# Design review: an antibody Fv against a winged helix-turn-helix regulator

The target, a winged helix-turn-helix transcriptional regulator from Gammaproteobacteria: MQNTKKTRELLTHAEDVERYLKHLANKTRLRVMGSLLEQELSVTDLLKRIPVTQPVLSQHLALLRDASLVATRRDGQVIYYRIADTRIHRTMSLLTDFFCKSGDG

The starting Fv: VH: QVQLVQSGAEVKKPGASVKVSCKAFGYTDVFDKLHWVRQAPGQGLEWVGWILPGDGFTRYAQKFQGRVTMTRDTSISTAYMELSRLRSDDTAVYYCARLPRGPRPGRGSWGQGTMVTVSS VL: DIQMTQSPSSVSASVGDRVTIACQASQYIIDNLNWYQQRPGKAPQLLIYKASTLQSGVPSRFSGSGSGTDFTLTINSLQPEDFATYYCQQNSFLQTTFGGGTKLEIK

Computed backbone of the complex, before any changes:
């Protein structure tokens, strides 16, 4: 009975779940989020880690910011990005558990 | 800017459990992890795990998986680390700490440490 | 897991000497590397973060360099208060690893 109730509850949130997953379903955005879980980073820092052009990266950052998955903070002339949704830690940890073997370091 | 104050020293027998507290004074960011790090006498620093205060999400070092539980009570700005089935080689000073993630102000304090002694 | 190999494990030096401590990561970590100083009976204190950025209040005789897998902490013109144990440390988003430590002793 409890599992059936939770399944019905999840289905009532299907649109929100779809939107959340769609923001994650991109190689560049996954790399952005993984990097930002480690450090707060500027666009310049992110370009060192992610092999895309600045306009492409900026477009992805805008999508993440509009979805409130990342936020910005100004420090002088530099804008730093950070993770702004605690669910991202859980999601990325889960994906790492699925696709990465522990202890291979 | 942030001060971390830990509970007092503990003496335990093998097989027992210990719960160490870490109270934060000052501003805390719910997205900044609170780490637990231990140091056996004469030894180096060993990471135990972290807790994310915003939603209580945790990650533990593989060595401690199944024996450690980290929790928090946001109403009193306090985090806890509980280690069960204690062995003599769990004797160490246990620190809570905020580790740096970038140029953010107000970051990077360690608690004073809690000595946990496990002896028969 | 990422392993951090720190060398040497101990070093003897005199006031005024230049000391270099090395840290090697088992995987490429770009610049996600911090350095700590720990005096006996005290909690560690942050010296350097992001491989080369000095923490506020840290004397300029401390410097960090390196990227990728090989990192160096340098102390120029060693002072009496610098005799302590030094640790490197990396953060991935899932876990943290410390180097084994380097004890800096007075000669």
């Amino acid at each position: 009975m409890q599992n059936t109730k939770k399944t019905r509850e999840l289905l009532t949130h299907a649109e929100d779940v779809e939107r959340y997953l769609k923001h994650l379903a991109n190689k560049t955005r996954l790399r952005v989020m993984g990097s930002l879980l480690e450090q707060e980073l500027s666009v310049t820092d992110l370009l060192k880690r992610i092999p895309v052009t600045q306009p492409v990266l900026s477009q992805h950052l805008a999508l993440l910011r509009d979805a409130s998955l990342v936020a910005t903070r100004r420090d002088g002339q530099v804008i730093y990005y950070r993770i702004a949704d605690t669910r991202i830690h859980r999601t990325m940890s889960l994906l790492t558990d699925f696709f990465c073997k522990s202890g291979d370091g | 800017q942030v001060q971390l104050v830990q509970s007092g020293a503990e003496v335990k027998k093998p097989g027992a459990s210990v719960k160490v507290s870490c109270k934060a004074f000052g501003y805390t960011d719910v997205f900044d992890k609170l780490h637990w790090v231990r140091q056996a006498p004469g030894q180096g620093l060993e990471w135990v795990g972290w807790i994310l205060p915003g939603d209580g999400f945790t990650r533990y070092a593989q060595k401690f998986q199944g024996r450690v539980t980290m929790t928090r009570d946001t109403s009193i700005s306090t985090a806890y680390m509980e280690l069960s089935r204690l062995r003599s080689d769990d004797t160490a000073v246990y620190y809570c700490a905020r580790l740096p993630r970038g140029p953010r102000p107000g970051r990077g304090s360690w608690g004073q440490g809690t000595m946990v002694t496990v002896s028969s | 897991d990422i392993q951090m190999t720190q060398s040497p494990s101990s070093v003897s030096a005199s006031v005024g000497d230049r000391v270099t401590i090395a840290c090697q990561a088992s995987q490429y970590i770009i610049d996600n590397l911090n350095w700590y100083q720990q005096r006996p009976g005290k909690a560690p204190q942050l010296l350097i973060y992001k491989a080369s950025t000095l923490q506020s209040g840290v004397p300029s005789r401390f410097s960090g360099s390196g990227s990728g897998t090989d990192f160096t902490l340098t102390i120029n013109s060693l002072q009496p208060e610098d005799f302590a144990t030094y640790y490197c440390q990396q953060n991935s988003f899932l876990q943290t690893t410390f180097g084994g430590g380097t004890k800096l002793e007075i000669k």

Binder residues carry H: (heavy) or L: (light), and target residues have no prefix. Numbering runs sequentially along each chain and follows no antibody scheme.

At the start, CDR-H2 and CDR-L3 lay against the target helix spanning His89 to Asp97, and CDR-H1 covered the Ala84–Thr86 loop. CDR-H3 reached the Glu38–Glu40 loop and nearby strands, while CDR-L1 and CDR-L2 formed salt bridges with Arg49 and Asp45. All structures and binding effects described here, however plausible, were computed and not measured. Each mutant was compared with the template, the best design up to that point.

## CDR-H3 and its surroundings

The H:L99F mutant was predicted to bind more tightly than the starting Fv and became the template. Neither side chain touched the target consistently, and L:Asn32 lost its contact with Gln39, so the contacts did not explain the gain.

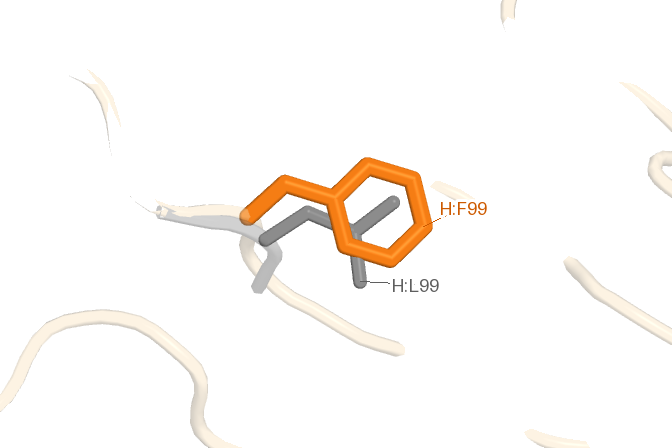
H:L99F, with the old side chain gray and the new one orange; target residues, blue in close-ups, are too distant to appear here. Dashes in these pictures mark polar contacts in a single prediction; the description keeps to bonds found in a majority of the models.

With H:R59N + H:G102L, predicted engagement faded sharply. H:Arg59 had formed a salt bridge with Asp97, while H:Gly102 had only grazed Glu40. The mutant could not be placed reliably; the lost charge, the bulkier loop or both may have been responsible.

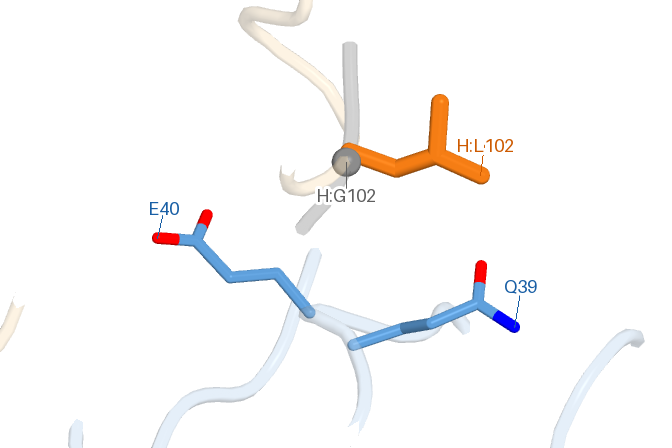
H:G102L beside target Gln39 and Glu40.

When the binder carried H:R104N + L:S92L, its computed affinity rose, and both swaps were kept. H:Arg104 had paired with Glu40 but sat near the positive Arg73 and Arg82. Neutral asparagine instead hydrogen-bonded to Asp75, plausibly relieving repulsion. L:Leu92, like the serine, only brushed Glu38. Elsewhere, H:Lys33 gained bonds to Glu38 and the Leu37 backbone, H:Phe31 reached Ile83, and L:Phe93 left Glu38. Neither swap was tried alone.

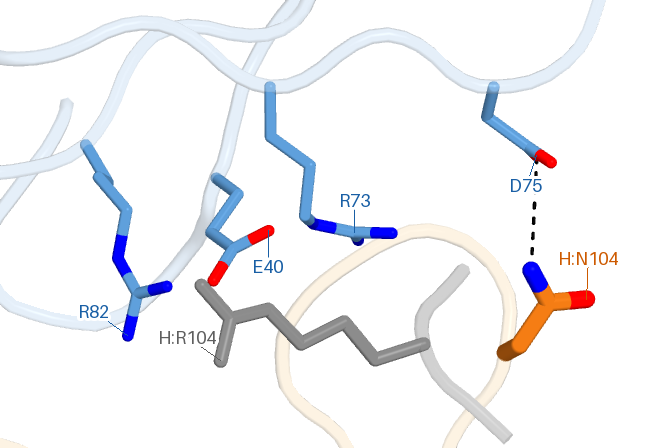
H:R104N among target Glu40, Arg73, Asp75 and Arg82.

According to the model, H:R101W + H:N104Y greatly decreased binding. H:Arg101 had rested on Gln39 and formed a salt bridge with Glu40, and H:Asn104 had bonded to Asp75. No dependable pose emerged, so crowding by the two large rings remained a guess.

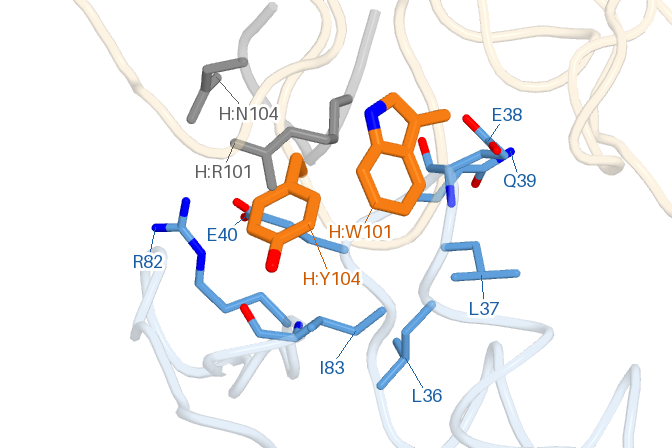
H:R101W + H:N104Y laid onto the template's pose, with target Leu36 to Glu40, Arg82 and Ile83.

## Around Leu37 and the His89 helix

L:F93P came out far behind the template in the predictions. The phenylalanine had lain against Leu37 and Thr96, and the mutant found no convincing position. Proline probably removed that nonpolar cover and may also have distorted CDR-L3.

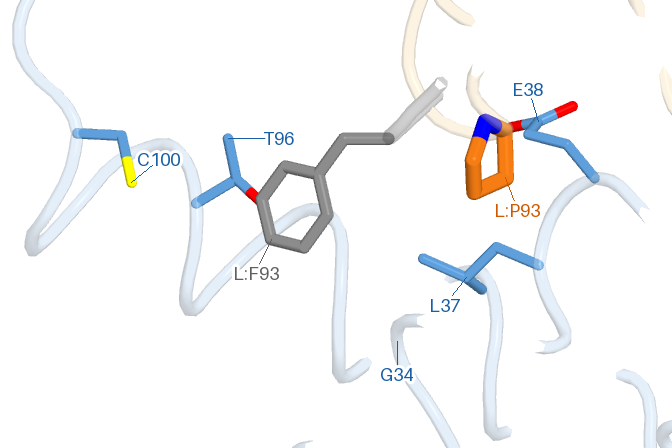
L:F93P overlaid on the template's pose, near target Gly34, Leu37 and Thr96.

The H:D55S mutant was predicted to bind far less tightly. Aspartate had hydrogen-bonded to Thr86 and formed a salt bridge with Arg90. The mutant's placement was uncertain, but short, neutral serine could not have supplied that charge pair.

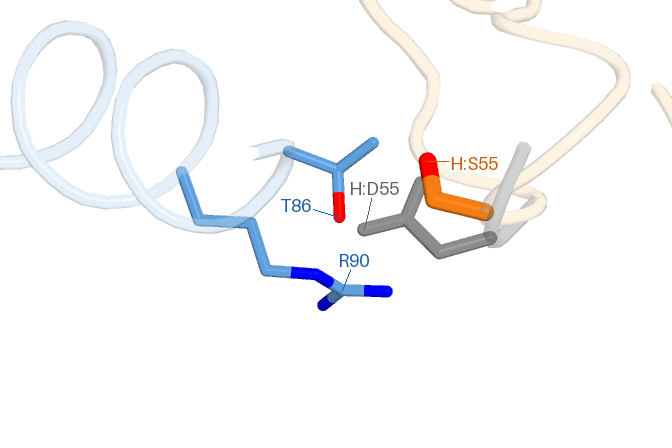
H:D55S on the template's pose, beside target Thr86 and Arg90.

Modelled engagement also faded steeply with H:K33F. Lysine had paired with Glu38 and hydrogen-bonded to His89 and the Leu37 backbone. A phenyl ring offers neither charge nor a donor group, which may explain why no reliable complex emerged.

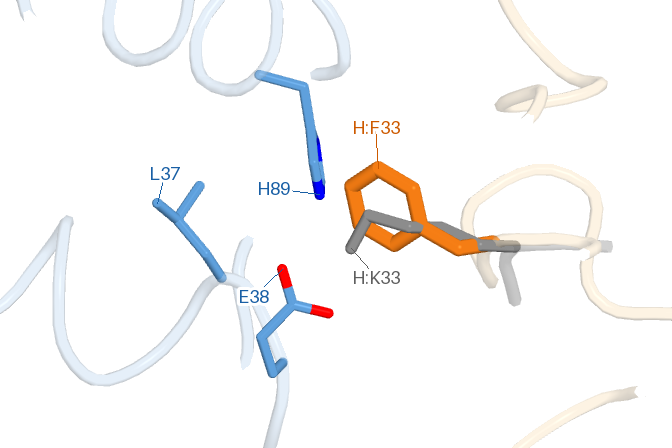
H:K33F on the template's pose, with target Leu37, Glu38 and His89.

With H:F31K + H:G102Y in the binder, computed affinity fell a long way. H:Phe31 had covered Ile83 through Thr86. Lysine still touched Thr86 and bonded to the Ala84 backbone, but brought positive charge near Arg82. H:Tyr102 made a backbone hydrogen bond with Glu40, while H:Leu52 and H:Phe57 withdrew from Thr86 and His89, respectively. The new bonds apparently did not offset these costs.

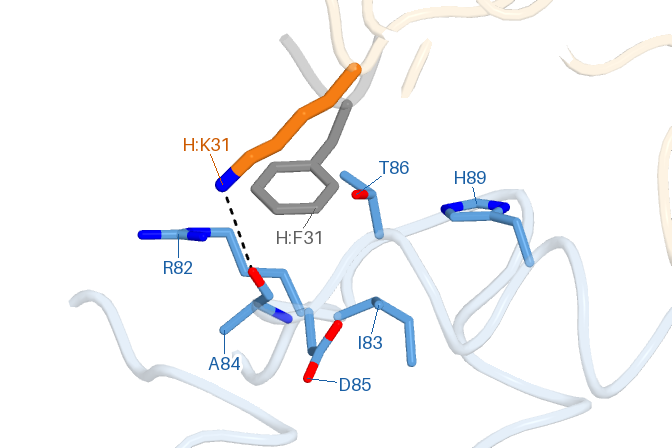
H:F31K against target Arg82 to Thr86 and His89.

In the model, H:R59H + L:L94V greatly decreased binding and left the pose unresolved. H:Arg59 had bonded to Ser93 and Asp97; L:Leu94 had touched Leu37 and Ser93, with its backbone bonded to Glu38. Both replacements are shorter, and histidine is mostly neutral, so lost reach or charge may have mattered.

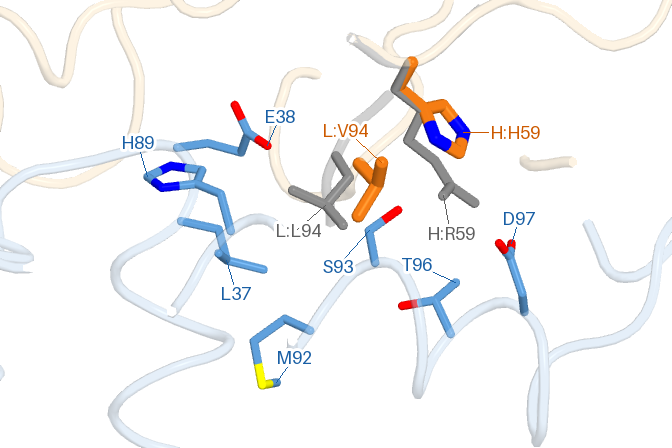
H:R59H + L:L94V on the template's pose, near target Leu37, Glu38, Ser93 and Asp97.

H:F31W + H:G102N was predicted to trail the template by a wide margin. Tryptophan still covered Ala84 through Thr86 but met Arg82 in place of Ile83. H:Asn102 bonded to the Glu40 backbone, while the bonds from H:Asn104 to Asp75 and from L:Asn32 to Arg49 disappeared. Either larger residue might have displaced neighbouring loops.

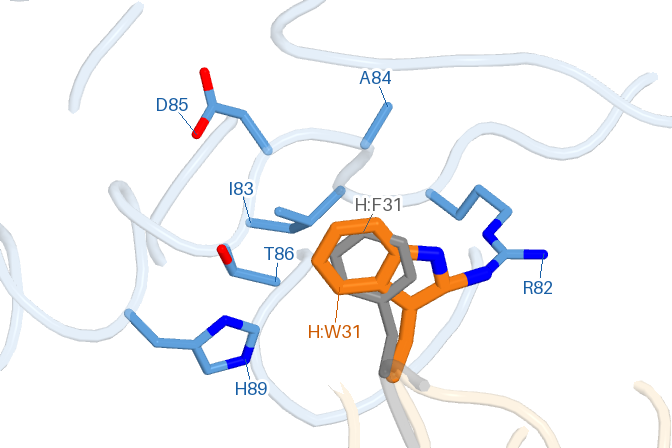
H:F31W against target Arg82 to Thr86 and His89.

The H:D55N mutant bound far less tightly in the predictions and had no trustworthy pose. Asparagine resembles aspartate in size and could in principle still bond to Thr86, but cannot form a salt bridge with Arg90. Together with the serine result, this pointed to a need for negative charge.

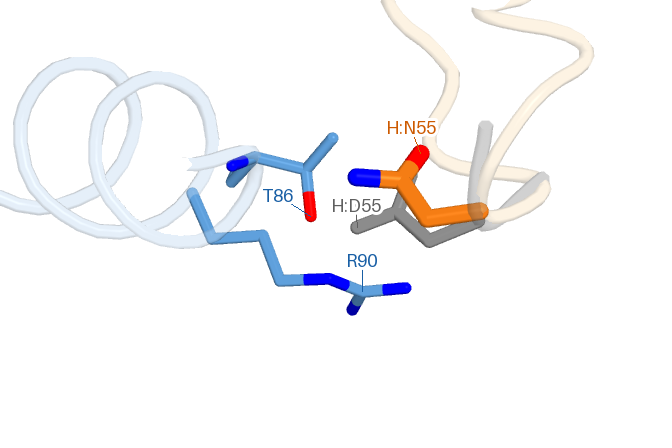
H:D55N on the template's pose, beside target Thr86 and Arg90.

Predicted engagement dropped heavily with H:K33G + H:G54K. Glycine gave up the bonds from H:Lys33 to Leu37, Glu38 and His89, while H:Lys54 added a contact with Thr86. H:Phe31 also left Ile83, and L:Leu94 lost its bond to Glu38. A lysine in CDR-H2 seemed no substitute for the one in CDR-H1.

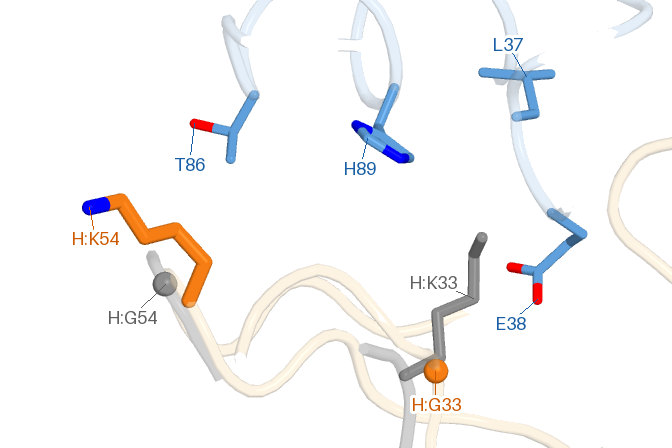
H:K33G + H:G54K with target Leu37, Glu38, Thr86 and His89.

## The Glu40 loop and adjoining strands

When the binder carried H:R101Y + H:R107L, its predicted affinity rose, and this mutant became the template. Where H:Arg101 had engaged Gln39 and Glu40, tyrosine nestled among Leu36, Glu38, Gln39, Glu40 and Arg82 and hydrogen-bonded to the Leu36 and Ile83 backbones. H:Gly102 gained a backbone bond with Glu40 and H:Pro105 met Gln39, although H:Leu52 left Thr86 and H:Pro103 left Asp75. Neither residue at H:107 made steady contact. The broader fit plausibly outweighed the lost Glu40 salt bridge, but the swaps were not separated.

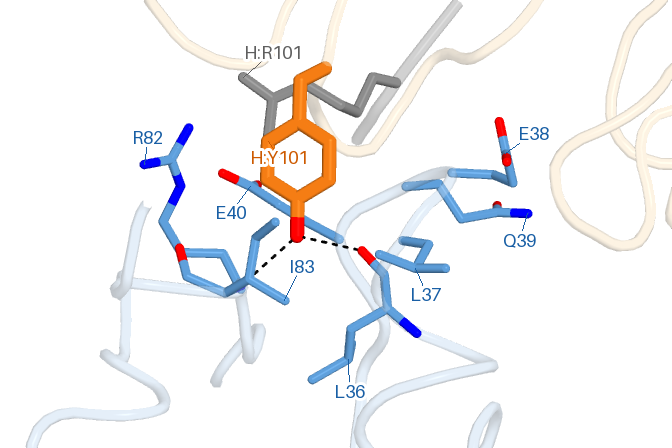
H:R101Y among target Leu36 to Glu40, Arg82 and Ile83.

According to the model, H:P103V left binding essentially unaffected, and proline was retained. Both residues leaned on Tyr80, suggesting that either small nonpolar side chain could serve.

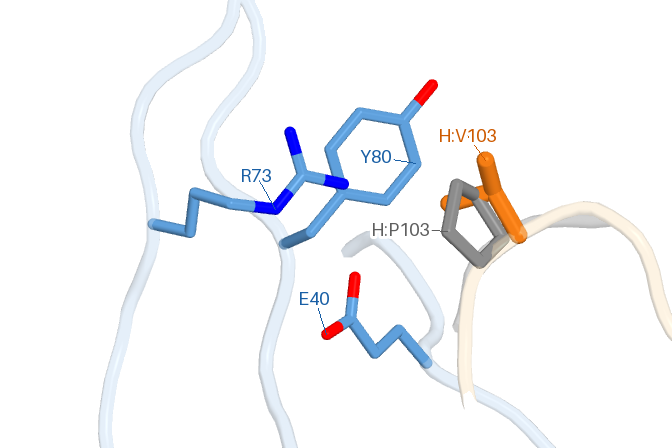
H:P103V beside target Glu40, Arg73 and Tyr80.

H:F31D + H:Y101R came out behind the template in predicted binding. Aspartate traded the ring's cover of Ile83 through Thr86 for a salt bridge with Arg82. Arginine paired with Glu40 again but lacked the tyrosine's bonds to the target backbone, and the H:Gly102 and H:Pro105 contacts vanished. Added charge pairs apparently did not compensate for the poorer fit.

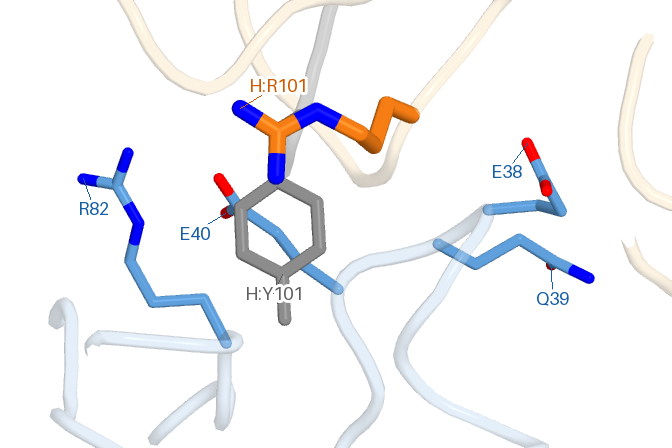
H:Y101R, with the template laid onto the mutant's pose, near target Glu38 to Glu40 and Arg82.

The H:F99H + H:Y101F mutant was predicted to bind about as tightly as the template and was not carried forward. H:Phe101, lacking the hydroxyl, kept only the Arg82 contact. H:His99 rested on Glu38 and bonded to its backbone, where phenylalanine had merely grazed that residue. One swap may have compensated for the other.

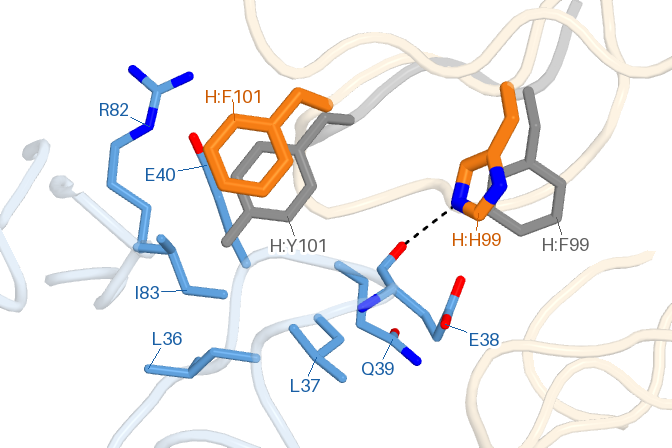
H:F99H + H:Y101F with target Leu36 to Glu40, Arg82 and Ile83.

With H:Y101T, modelled engagement faded sharply. Threonine made only a backbone bond with Glu40 in place of the tyrosine's network. The H:Gly102 and H:Pro105 contacts went too, as did a salt bridge from H:Asp29 to Arg82. Threonine was probably too short to span the gap between loop and strand.

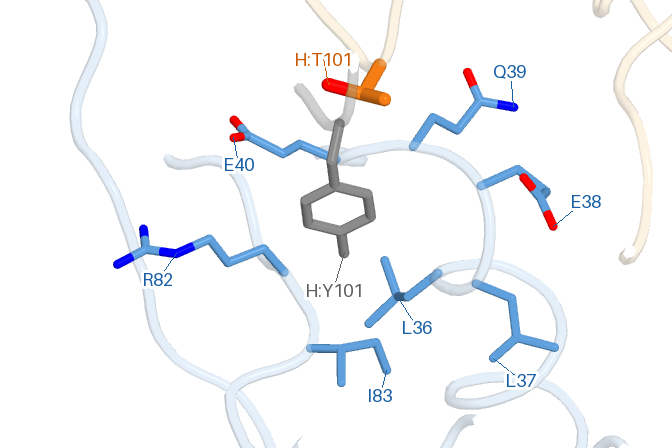
H:Y101T with target Leu36 to Glu40, Arg82 and Ile83.

## The whole interface

The best design combined H:L99F + H:R101Y + H:R104N + H:R107L + L:S92L. It was predicted to bind far better than the start, with a confidently modelled interface.

Its sequence: VH: QVQLVQSGAEVKKPGASVKVSCKAFGYTDVFDKLHWVRQAPGQGLEWVGWILPGDGFTRYAQKFQGRVTMTRDTSISTAYMELSRLRSDDTAVYYCARFPYGPNPGLGSWGQGTMVTVSS VL: DIQMTQSPSSVSASVGDRVTIACQASQYIIDNLNWYQQRPGKAPQLLIYKASTLQSGVPSRFSGSGSGTDFTLTINSLQPEDFATYYCQQNLFLQTTFGGGTKLEIK

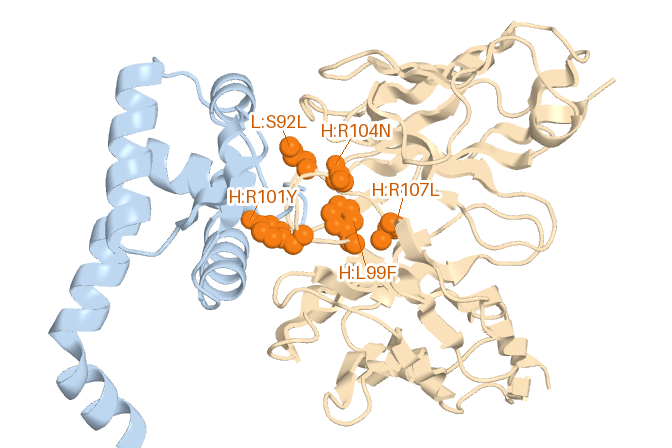
The whole complex, with the target pale blue, the binder pale orange and side chains that differ from the start as orange spheres.

The predictions favored a negative H:Asp55 facing Arg90, a positive H:Lys33 among Leu37, Glu38 and His89, and a nonpolar L:Phe93 over Leu37 and Thr96. They also favored an aromatic ring at H:101, where tyrosine bridged the Leu36 and Ile83 backbones. Single swaps supported the importance of each position.

Paired swaps argued less firmly for keeping H:Phe31 on the Ala84 loop, H:Arg59 opposite Asp97, L:Leu94 on Leu37 and glycine at H:102, and for a small neutral residue at H:104. H:103 tolerated valine. The changes to avoid, by these predictions, were neutralizing the charged anchors, shrinking the nonpolar contacts and probably placing positive charge beside Arg73 or Arg82.